# A nanobody against an antitoxin Panacea domain

A tryptophan on a helix marks this site on the antitoxin SocA-like Panacea domain-containing protein, and every CDR loop of the starting nanobody reaches it.

Target sequence: MYGYKERKAAQVAAFFAQKEQGSINVLKLAKLLYLTERESMMRFDEPMFFDRLVSMDHGPVTSIALNQVNGLSQSTYWDAYIVGRTGYDINSLEGLAAESLNELSKADLRILEDLWNLFGAMSQYQLRDWTHANCPEWENPHGSSEPIPHDRVFKFLGKEHADLLSEAVLAYRAKAQMLEASC

Starting nanobody: QWQLVESGGGLVQAGGSLRLSCTASGFKISTYILGWYRQTAGNEREWVAFINSRGVTLYADSVKGRFTISRDNAKNTVYLQMNSLKPEDTAVYYCAAMGLYIGYRPRGSQFYWGQGTPVTVSS

Predicted complex (target, then binder):
């Protein structure tokens, strides 16, 4: 996906894994990654790492990061922060210092801390159920997967100009595509 | 000024009941997601229950079947009915409000937190 900020997404995953001593349940992490994008859209009118948003049976996800979490794609950026999966747990690289998360601004970190304060004590199943109940942009895909358009998220967040905000995401992706092609 | 104020805490014997209240001022709770959390000294805050604007509820496993969250939008108040109390329910209880479905959010705040109300359950 053009414009996906892979290193930033990996650092978000590492942030949450570090909150659980370096190892976090994969379903819980998937929900926190989605909620991170959603909260950035609420506070700053743009997603944090520009992932693809998707409805799945177990709630909304960021699909590119989820594939990387599940080891379905490999990248040196991702591997610098996430060493892999043990059963249902995702492991951050040992010995990561907080300052090594240098793609995360102060505003980004405030979002992540706020999300952890609200959701960190929930189980993966409680957080999944929370997203089913409280993310109306999610539509039950009945065993498949369905895209969640950014304008639908912005509309449910109460944004007056949701269509223009969604067009800004598309414009960012188009600019990223042009920069990649000019190499 | 936006505030959440908890009340109804106190000392109760094991097996007893308490009803906690949390009243909002400066904003209307009708479109907010409301929750209860609790904290013991030296430990991280634990989630207890939430209720959304449509009345959908979720509970932590440790309280399911004993606690009931409810809301009264006309009184701008959220409640936690706590039955069959145990000594391990002893904590400071906090209410929280989160506005996921409204077009307005207070500047500088994503979530409203109350000041807490202590609950002690004696054996």
């Amino acid at each position: 996906m053009y414009g996906y900020k892979e290193r930033k997404a990996a650092q978000v995953a590492a942030f949450f894994a570090q909150k659980e001593q370096g190892s976090i349940n994969v379903l819980k992490l998937a929900k926190l990654l989605y909620l991170t994008e959603r909260e950035s859209m609420m506070r700053f009118d743009e997603p944090m790492f520009f992932d693809r948003l998707v409805s799945m049976d177990h709630g909304p996800v960021t699909s590119i990061a989820l594939n990387q979490v599940n080891g379905l794609s490999q990248s040196t950026y991702w591997d610098a922060y996430i060493v892999g999966r043990t059963g249902y747990d995702i492991n951050s690289l040992e010995g990561l210092a907080a300052e090594s998360l240098n793609e995360l601004s102060k505003a980004d970190l405030r979002i992540l801390e706020d999300l952890w304060n609200l959701f960190g004590a929930m189980s993966q199943y409680q957080l999944r159920d929370w997203t089913h109940a409280n993310c109306p942009e999610w539509e039950n895909p009945h065993g498949s997967s369905e895209p969640i358009p950014h304008d639908r998220v912005f509309k449910f967040l109460g944004k007056e100009h949701a269509d223009l905000l969604s067009e800004a995401v598309l414009a960012y992706r188009a600019k990223a595509q042009m920069l990649e092609a000019s190499c | 000024q936006w505030q959440l104020v908890e009340s109804g805490g106190g000392l109760v014997q094991a097996g007893g009941s308490l009803r906690l209240s949390c009243t909002a001022s400066g904003f209307k709770i009708s479109t907010y997601i409301l929750g209860w959390y609790r904290q013991t000294a030296g430990n991280e805050r634990e989630w207890v229950a939430f209720i959304n604007s449509r009345g959908v509820t979720l509970y932590a496993d440790s309280v399911k079947g004993r606690f009931t969250i409810s809301r009264d939008n006309a009184k701008n108040t959220v409640y936690l009915q706590m039955n069959s109390l145990k000594p391990e329910d002893t904590a400071v209880y906090y209410c929280a409000a989160m506005g996921l479905y409204i077009g307005y959010r207070p500047r500088g705040s994503q979530f409203y937190w109350g000041q807490g109300t202590p609950v002690t359950v004696s054996s």

All structures and binding outcomes here are predicted, not measured. Numbering is sequential along each chain. Substituted residues belong to the binder, and their contact partners to the target. Each candidate is compared with the parent sequence, the best design so far, which changes only where stated.

## F50->V + V56->A

Q: In CDR2, F50 rests on target W130 and V56 grazes A133. What if both shrink?

A: The modelled interface deteriorates, leaving no reliable pose. Valine may cover the tryptophan less well, though either substitution could be responsible.

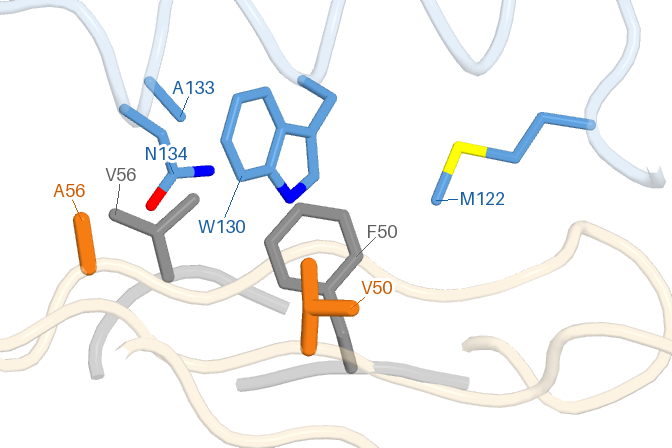
F50->V + V56->A near target M122, W130, A133 and N134, with old side chains gray, new ones orange and target residues blue. Each close-up shows one of several predicted models, with close polar atoms joined by dashes; some don't hold up in repeat predictions, and the text doesn't count them.

## Y59->F + L100->K

Q: Y59 in CDR2 brushes target Q126, while L100 in CDR3 lies against W130. How do phenylalanine and lysine compare?

A: Predicted binding is about unchanged. F59 still brushes Q126, and K100 has no lasting partner. The pose shifts, bringing binder I102 against target E39, L115 and F119, which may compensate.

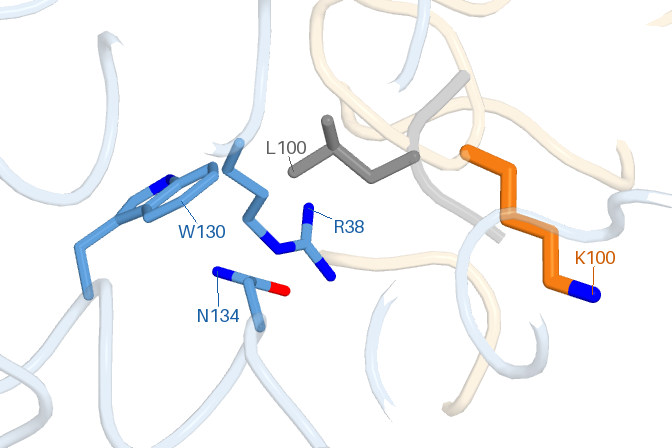
L100->K near target R38, W130 and N134.

## L58->E

Q: L58 in CDR2 sits against target D129 and W130. What does glutamate do here?

A: It is predicted to impair binding, and the pose becomes uncertain. It probably sacrifices nonpolar contact with W130 and repels D129.

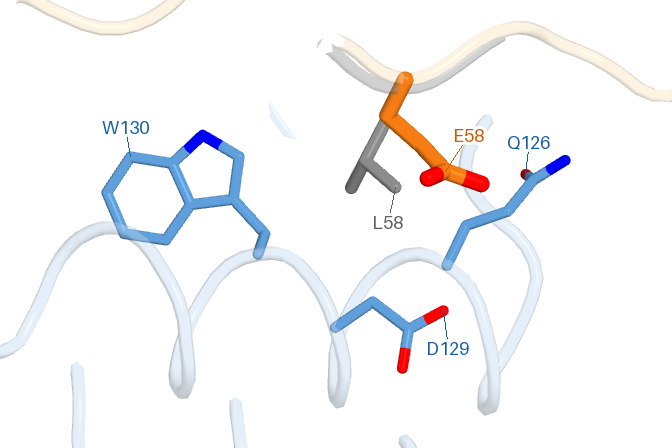
L58->E overlaid on the parent pose, with target Q126, D129 and W130.

## L58->K + Q110->H

Q: What if L58, beside target D129 and W130, becomes lysine, while Q110 in CDR3, without a regular partner, becomes histidine?

A: The result is a predicted loss, with no dependable pose. Both charges fare poorly at 58, suggesting that leucine's packing matters, although H110 may contribute.

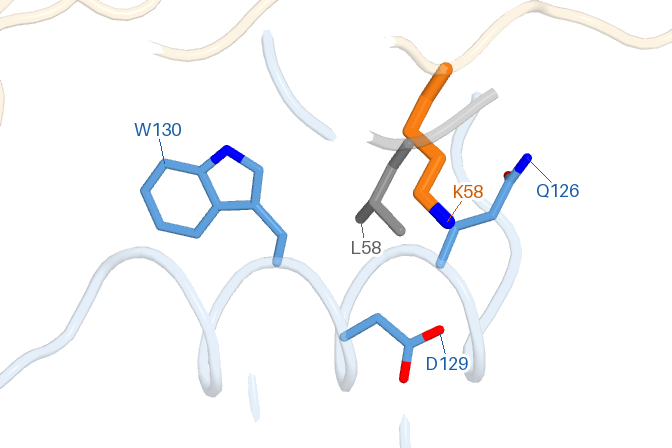
L58->K beside target Q126, D129 and W130.

## I33->F + R105->Y

Q: I33 in CDR1 contacts target W130 and N134; R105 in CDR3 salt-bridges E39 and touches M42. How do aromatics fare?

A: This candidate is expected to be a weaker binder, and its placement is unclear. Phenylalanine may crowd W130, and tyrosine cannot supply a salt bridge.

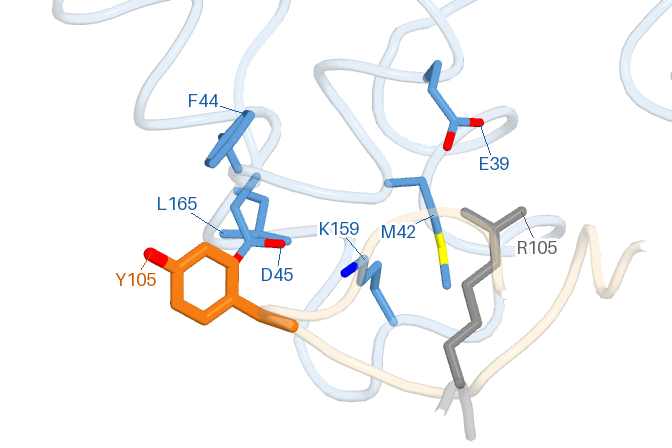
R105->Y overlaid on the parent pose, near target residues including E39 and M42.

## L100->V + Y101->H

Q: In CDR3, L100 meets target W130 and Y101 meets N134. What follows from smaller side chains?

A: The modelled interface improves, and this becomes the parent sequence. In a shifted pose, V100 lies against target L157 and H101 against M42. The loop may fit better there, but neither substitution can be credited alone.

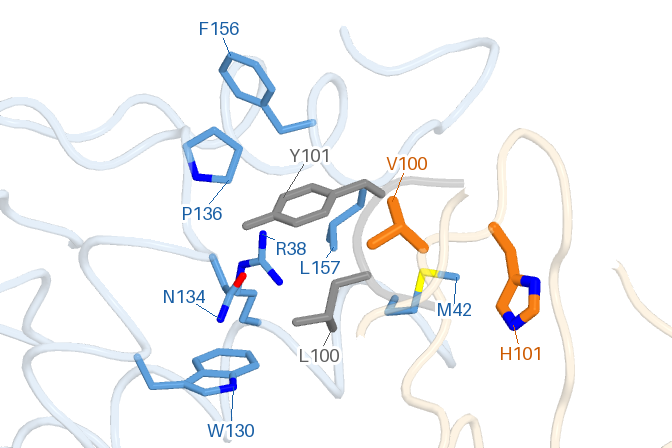
L100->V + Y101->H amid target residues including M42, W130, N134 and L157.

## L58->N + F111->Y

Q: L58 contacts target D129 and W130, and F111 in CDR3 covers D114 and L118. What if both become more polar?

A: A large predicted loss follows, without a credible pose. Burying an amide or hydroxyl may be costly at either position.

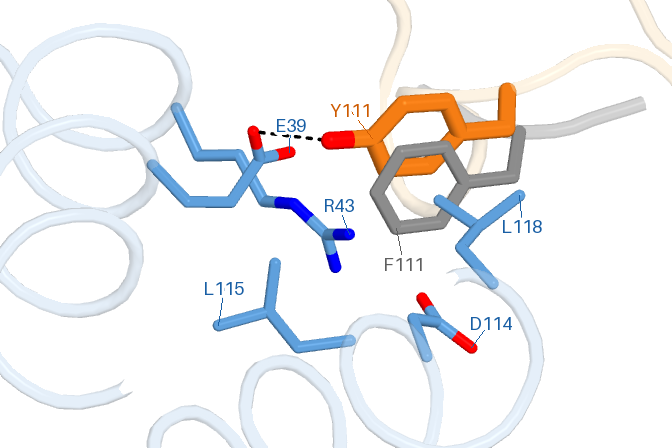
F111->Y with target E39, R43, D114, L115 and L118.

## I102->T

Q: I102 in CDR3 makes no consistent target contact. Does threonine change anything?

A: It brings a predicted gain and enters the parent sequence. T102 also lacks a stable partner, so the contacts do not explain the result.

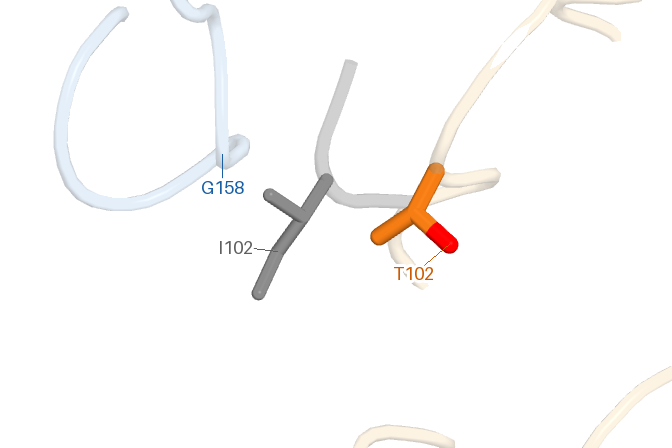
I102->T near target G158.

## N52->E + Y59->H

Q: N52 in CDR2 hydrogen-bonds to target N134 and the A133 backbone, while Y59 skims Q126. What about glutamate and histidine?

A: The modelled interface deteriorates sharply, with no trustworthy pose. Glutamate cannot donate hydrogen bonds as asparagine does, a plausible cause, though H59 is not tested separately.

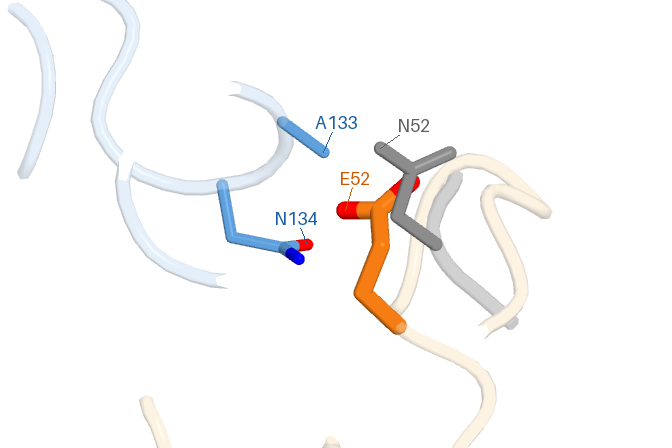
N52->E beside target A133 and N134.

## R105->K + F111->D

Q: R105 now only grazes target R43, while F111 nestles against E39, D114, L115 and L118. How do lysine and aspartate fare?

A: They are predicted to impair binding greatly. K105 leans on R43, but D111 has no sustained contact. Aspartate probably suits neither the target's leucines nor its acidic residues.

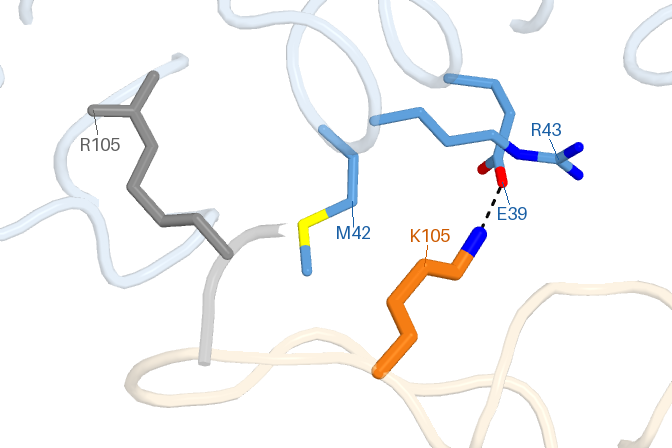
R105->K with target E39, M42 and R43, the parent overlaid on the new pose.

## F111->N

Q: What if F111 alone, against target E39, D114, L115 and L118, becomes neutral asparagine?

A: A much weaker binder is expected. N111 retains only L118, although binder Q110 gains a hydrogen bond to target E39. The ring's broad nonpolar surface appears hard to replace.

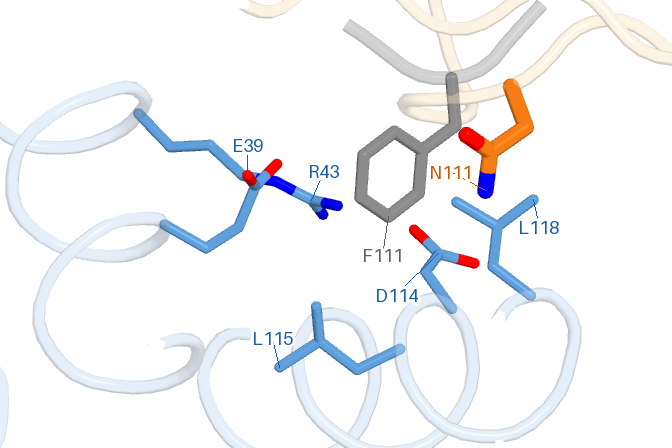
F111->N with target E39, R43, D114, L115 and L118.

## A96->V + G108->L

Q: In CDR3, A96 lightly touches target L118, and G108 skims R43. What does added bulk do?

A: Predicted binding holds roughly level. V96 settles against L118, while L108 finds no regular partner. The extra packing seems to add little, or is offset.

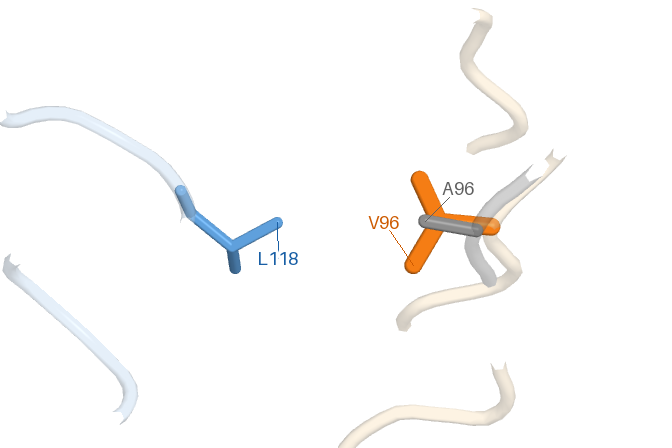
A96->V beside target L118.

## H101->Y + T102->A

Q: H101 now just brushes target M42, and T102 has no lasting contact. How do tyrosine and alanine compare?

A: They give a large predicted gain and join the parent sequence. Y101 grazes target M42, F156, L157 and G158. A102 rests on K159 and forms a backbone-to-backbone hydrogen bond with L157. Together, the substitutions may let the loop approach more closely.

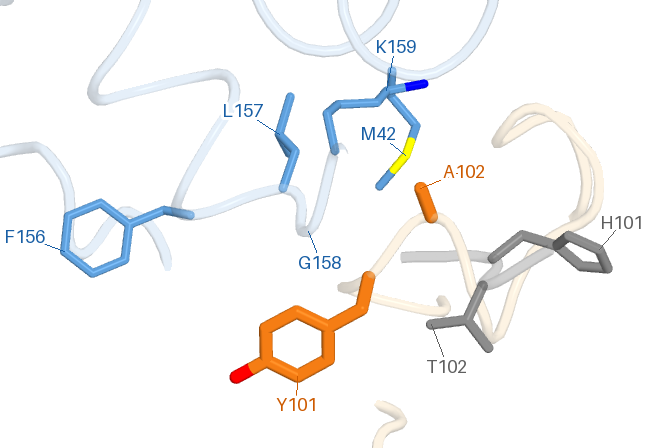
H101->Y + T102->A with target M42, F156, L157, G158 and K159.

## A102->I + F111->V

Q: A102 engages target L157 and K159; F111 covers E39, D114, L115 and L118. What if both become branched?

A: The modelled interface deteriorates severely, and no convincing pose emerges. Isoleucine might hinder the backbone's approach, while valine offers less surface than phenylalanine.

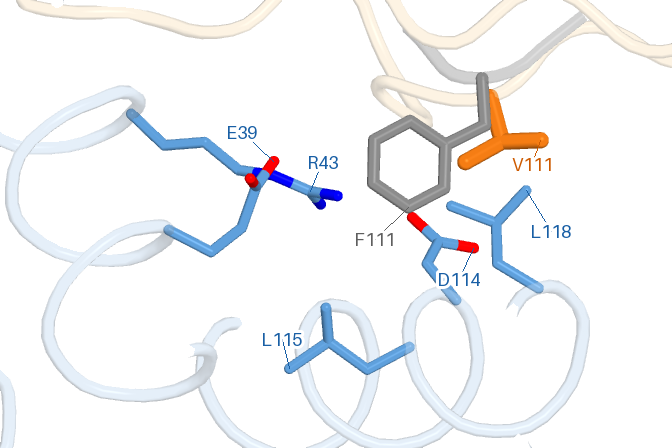
F111->V near target E39, R43, D114, L115 and L118.

## L34->M + F111->V

Q: L34 in CDR1 has no consistent target contact. What if methionine there accompanies the same F111 substitution near target L118?

A: This pair is predicted to impair binding. M34 remains unengaged, V111 keeps only L118, and binder R105 loses target E39 and M42. Valine is probably too short to span the patch.

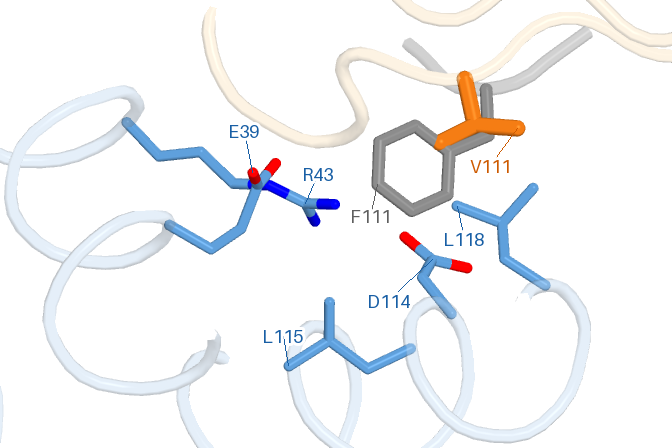
F111->V beside target E39, R43, D114, L115 and L118.

## R105->L + R107->G

Q: R105 salt-bridges target E39 and touches M42, close to like-charged R43; R107, also in CDR3, lacks a steady partner. What if both arginines go?

A: The predicted loss is large. Neither replacement engages the target. Binder F50 gains target L118, but A102 loses L157 and K159, and F111 loses E39. The salt bridge may help position CDR3, and glycine may loosen it.

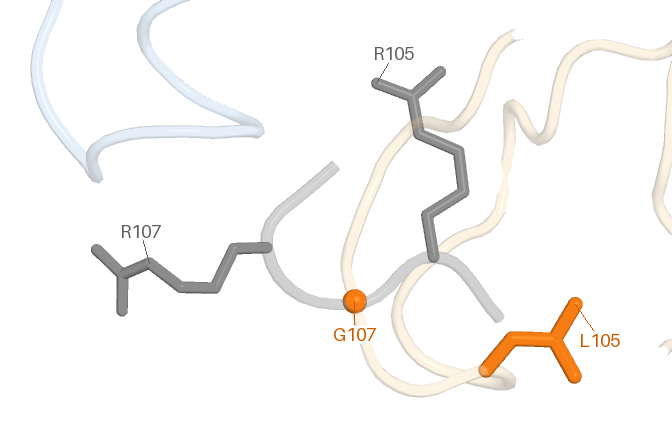
R105->L + R107->G, with the parent overlaid on the new pose.

## M98->N

Q: M98 in CDR3 spans target L118 and W130. What does asparagine do there?

A: This candidate is expected to be a far weaker binder. N98 keeps only L118. Binder L58 loses target D129, and A102 loses L157 and K159, although Y101 gains N134 and P136, and Q110 hydrogen-bonds to target R110. Methionine's nonpolar reach probably helps seat the loop.

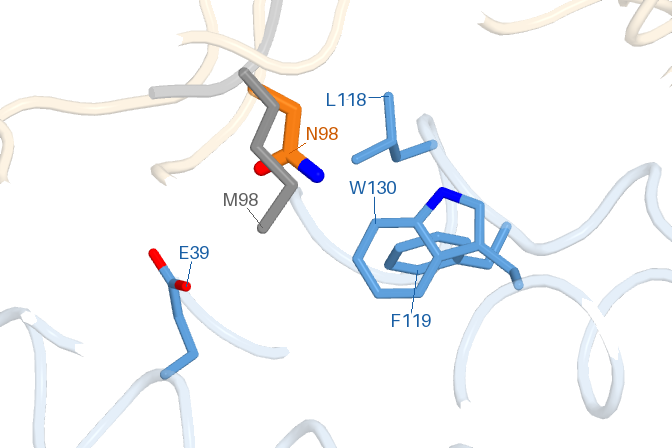
M98->N with target E39, L118, F119 and W130.

## F50->P + R107->H

Q: F50 lies on target W130, while R107 has no regular partner. How do proline and histidine fare?

A: A large predicted loss results, with the pose unresolved. Proline removes the aromatic ring and may distort the strand, though H107 could contribute.

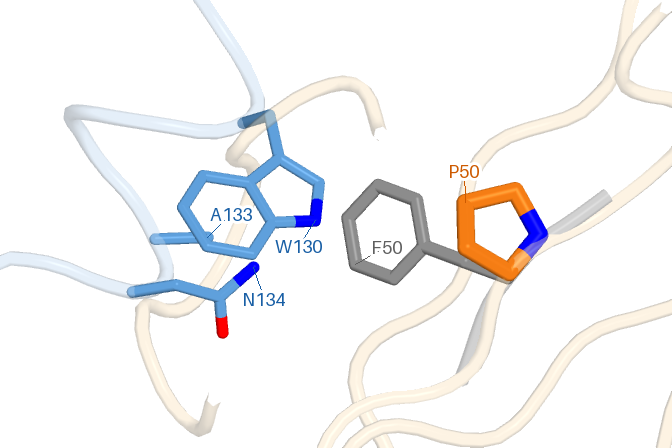
F50->P overlaid on the parent pose, with target W130, A133 and N134.

## What this target wants

The best design overall: QWQLVESGGGLVQAGGSLRLSCTASGFKISTYILGWYRQTAGNEREWVAFINSRGVTLYADSVKGRFTISRDNAKNTVYLQMNSLKPEDTAVYYCAAMGVYAGYRPRGSQFYWGQGTPVTVSS

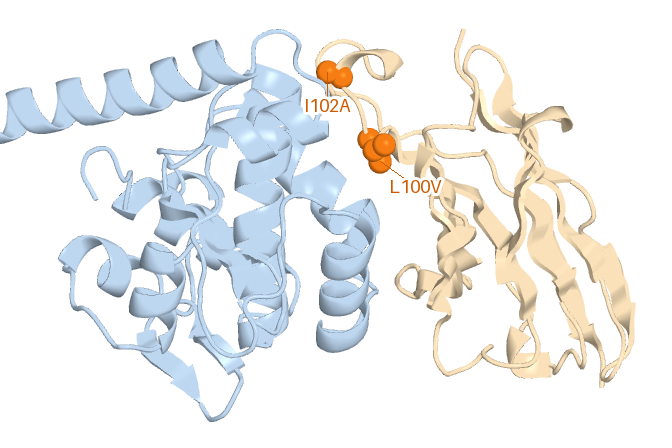
The final complex, target pale blue and binder pale orange, with side chains differing from the start as orange spheres.

This design differs from the start by L100->V + I102->A, has a confidently modelled interface and is expected to be a much stronger binder.

The predictions favor nonpolar cover around target W130, from binder I33, F50 and L58, and around target L118, from binder F111 and framework Y37 and W113. Binder M98 links these patches, and W47 covers target A121, M122 and Q126. Single substitutions support hydrophobic side chains at 58, 98 and 111 most directly.

Paired substitutions suggest keeping a hydrogen-bond donor at binder position 52, arginine at 105 facing target E39, and tyrosine at 101 beside a small residue at 102, whose backbone meets target L157. The predictions disfavor charge at 58, a short polar residue at 98, smaller or polar residues at 111 and, less certainly, removing the aromatic ring at 50.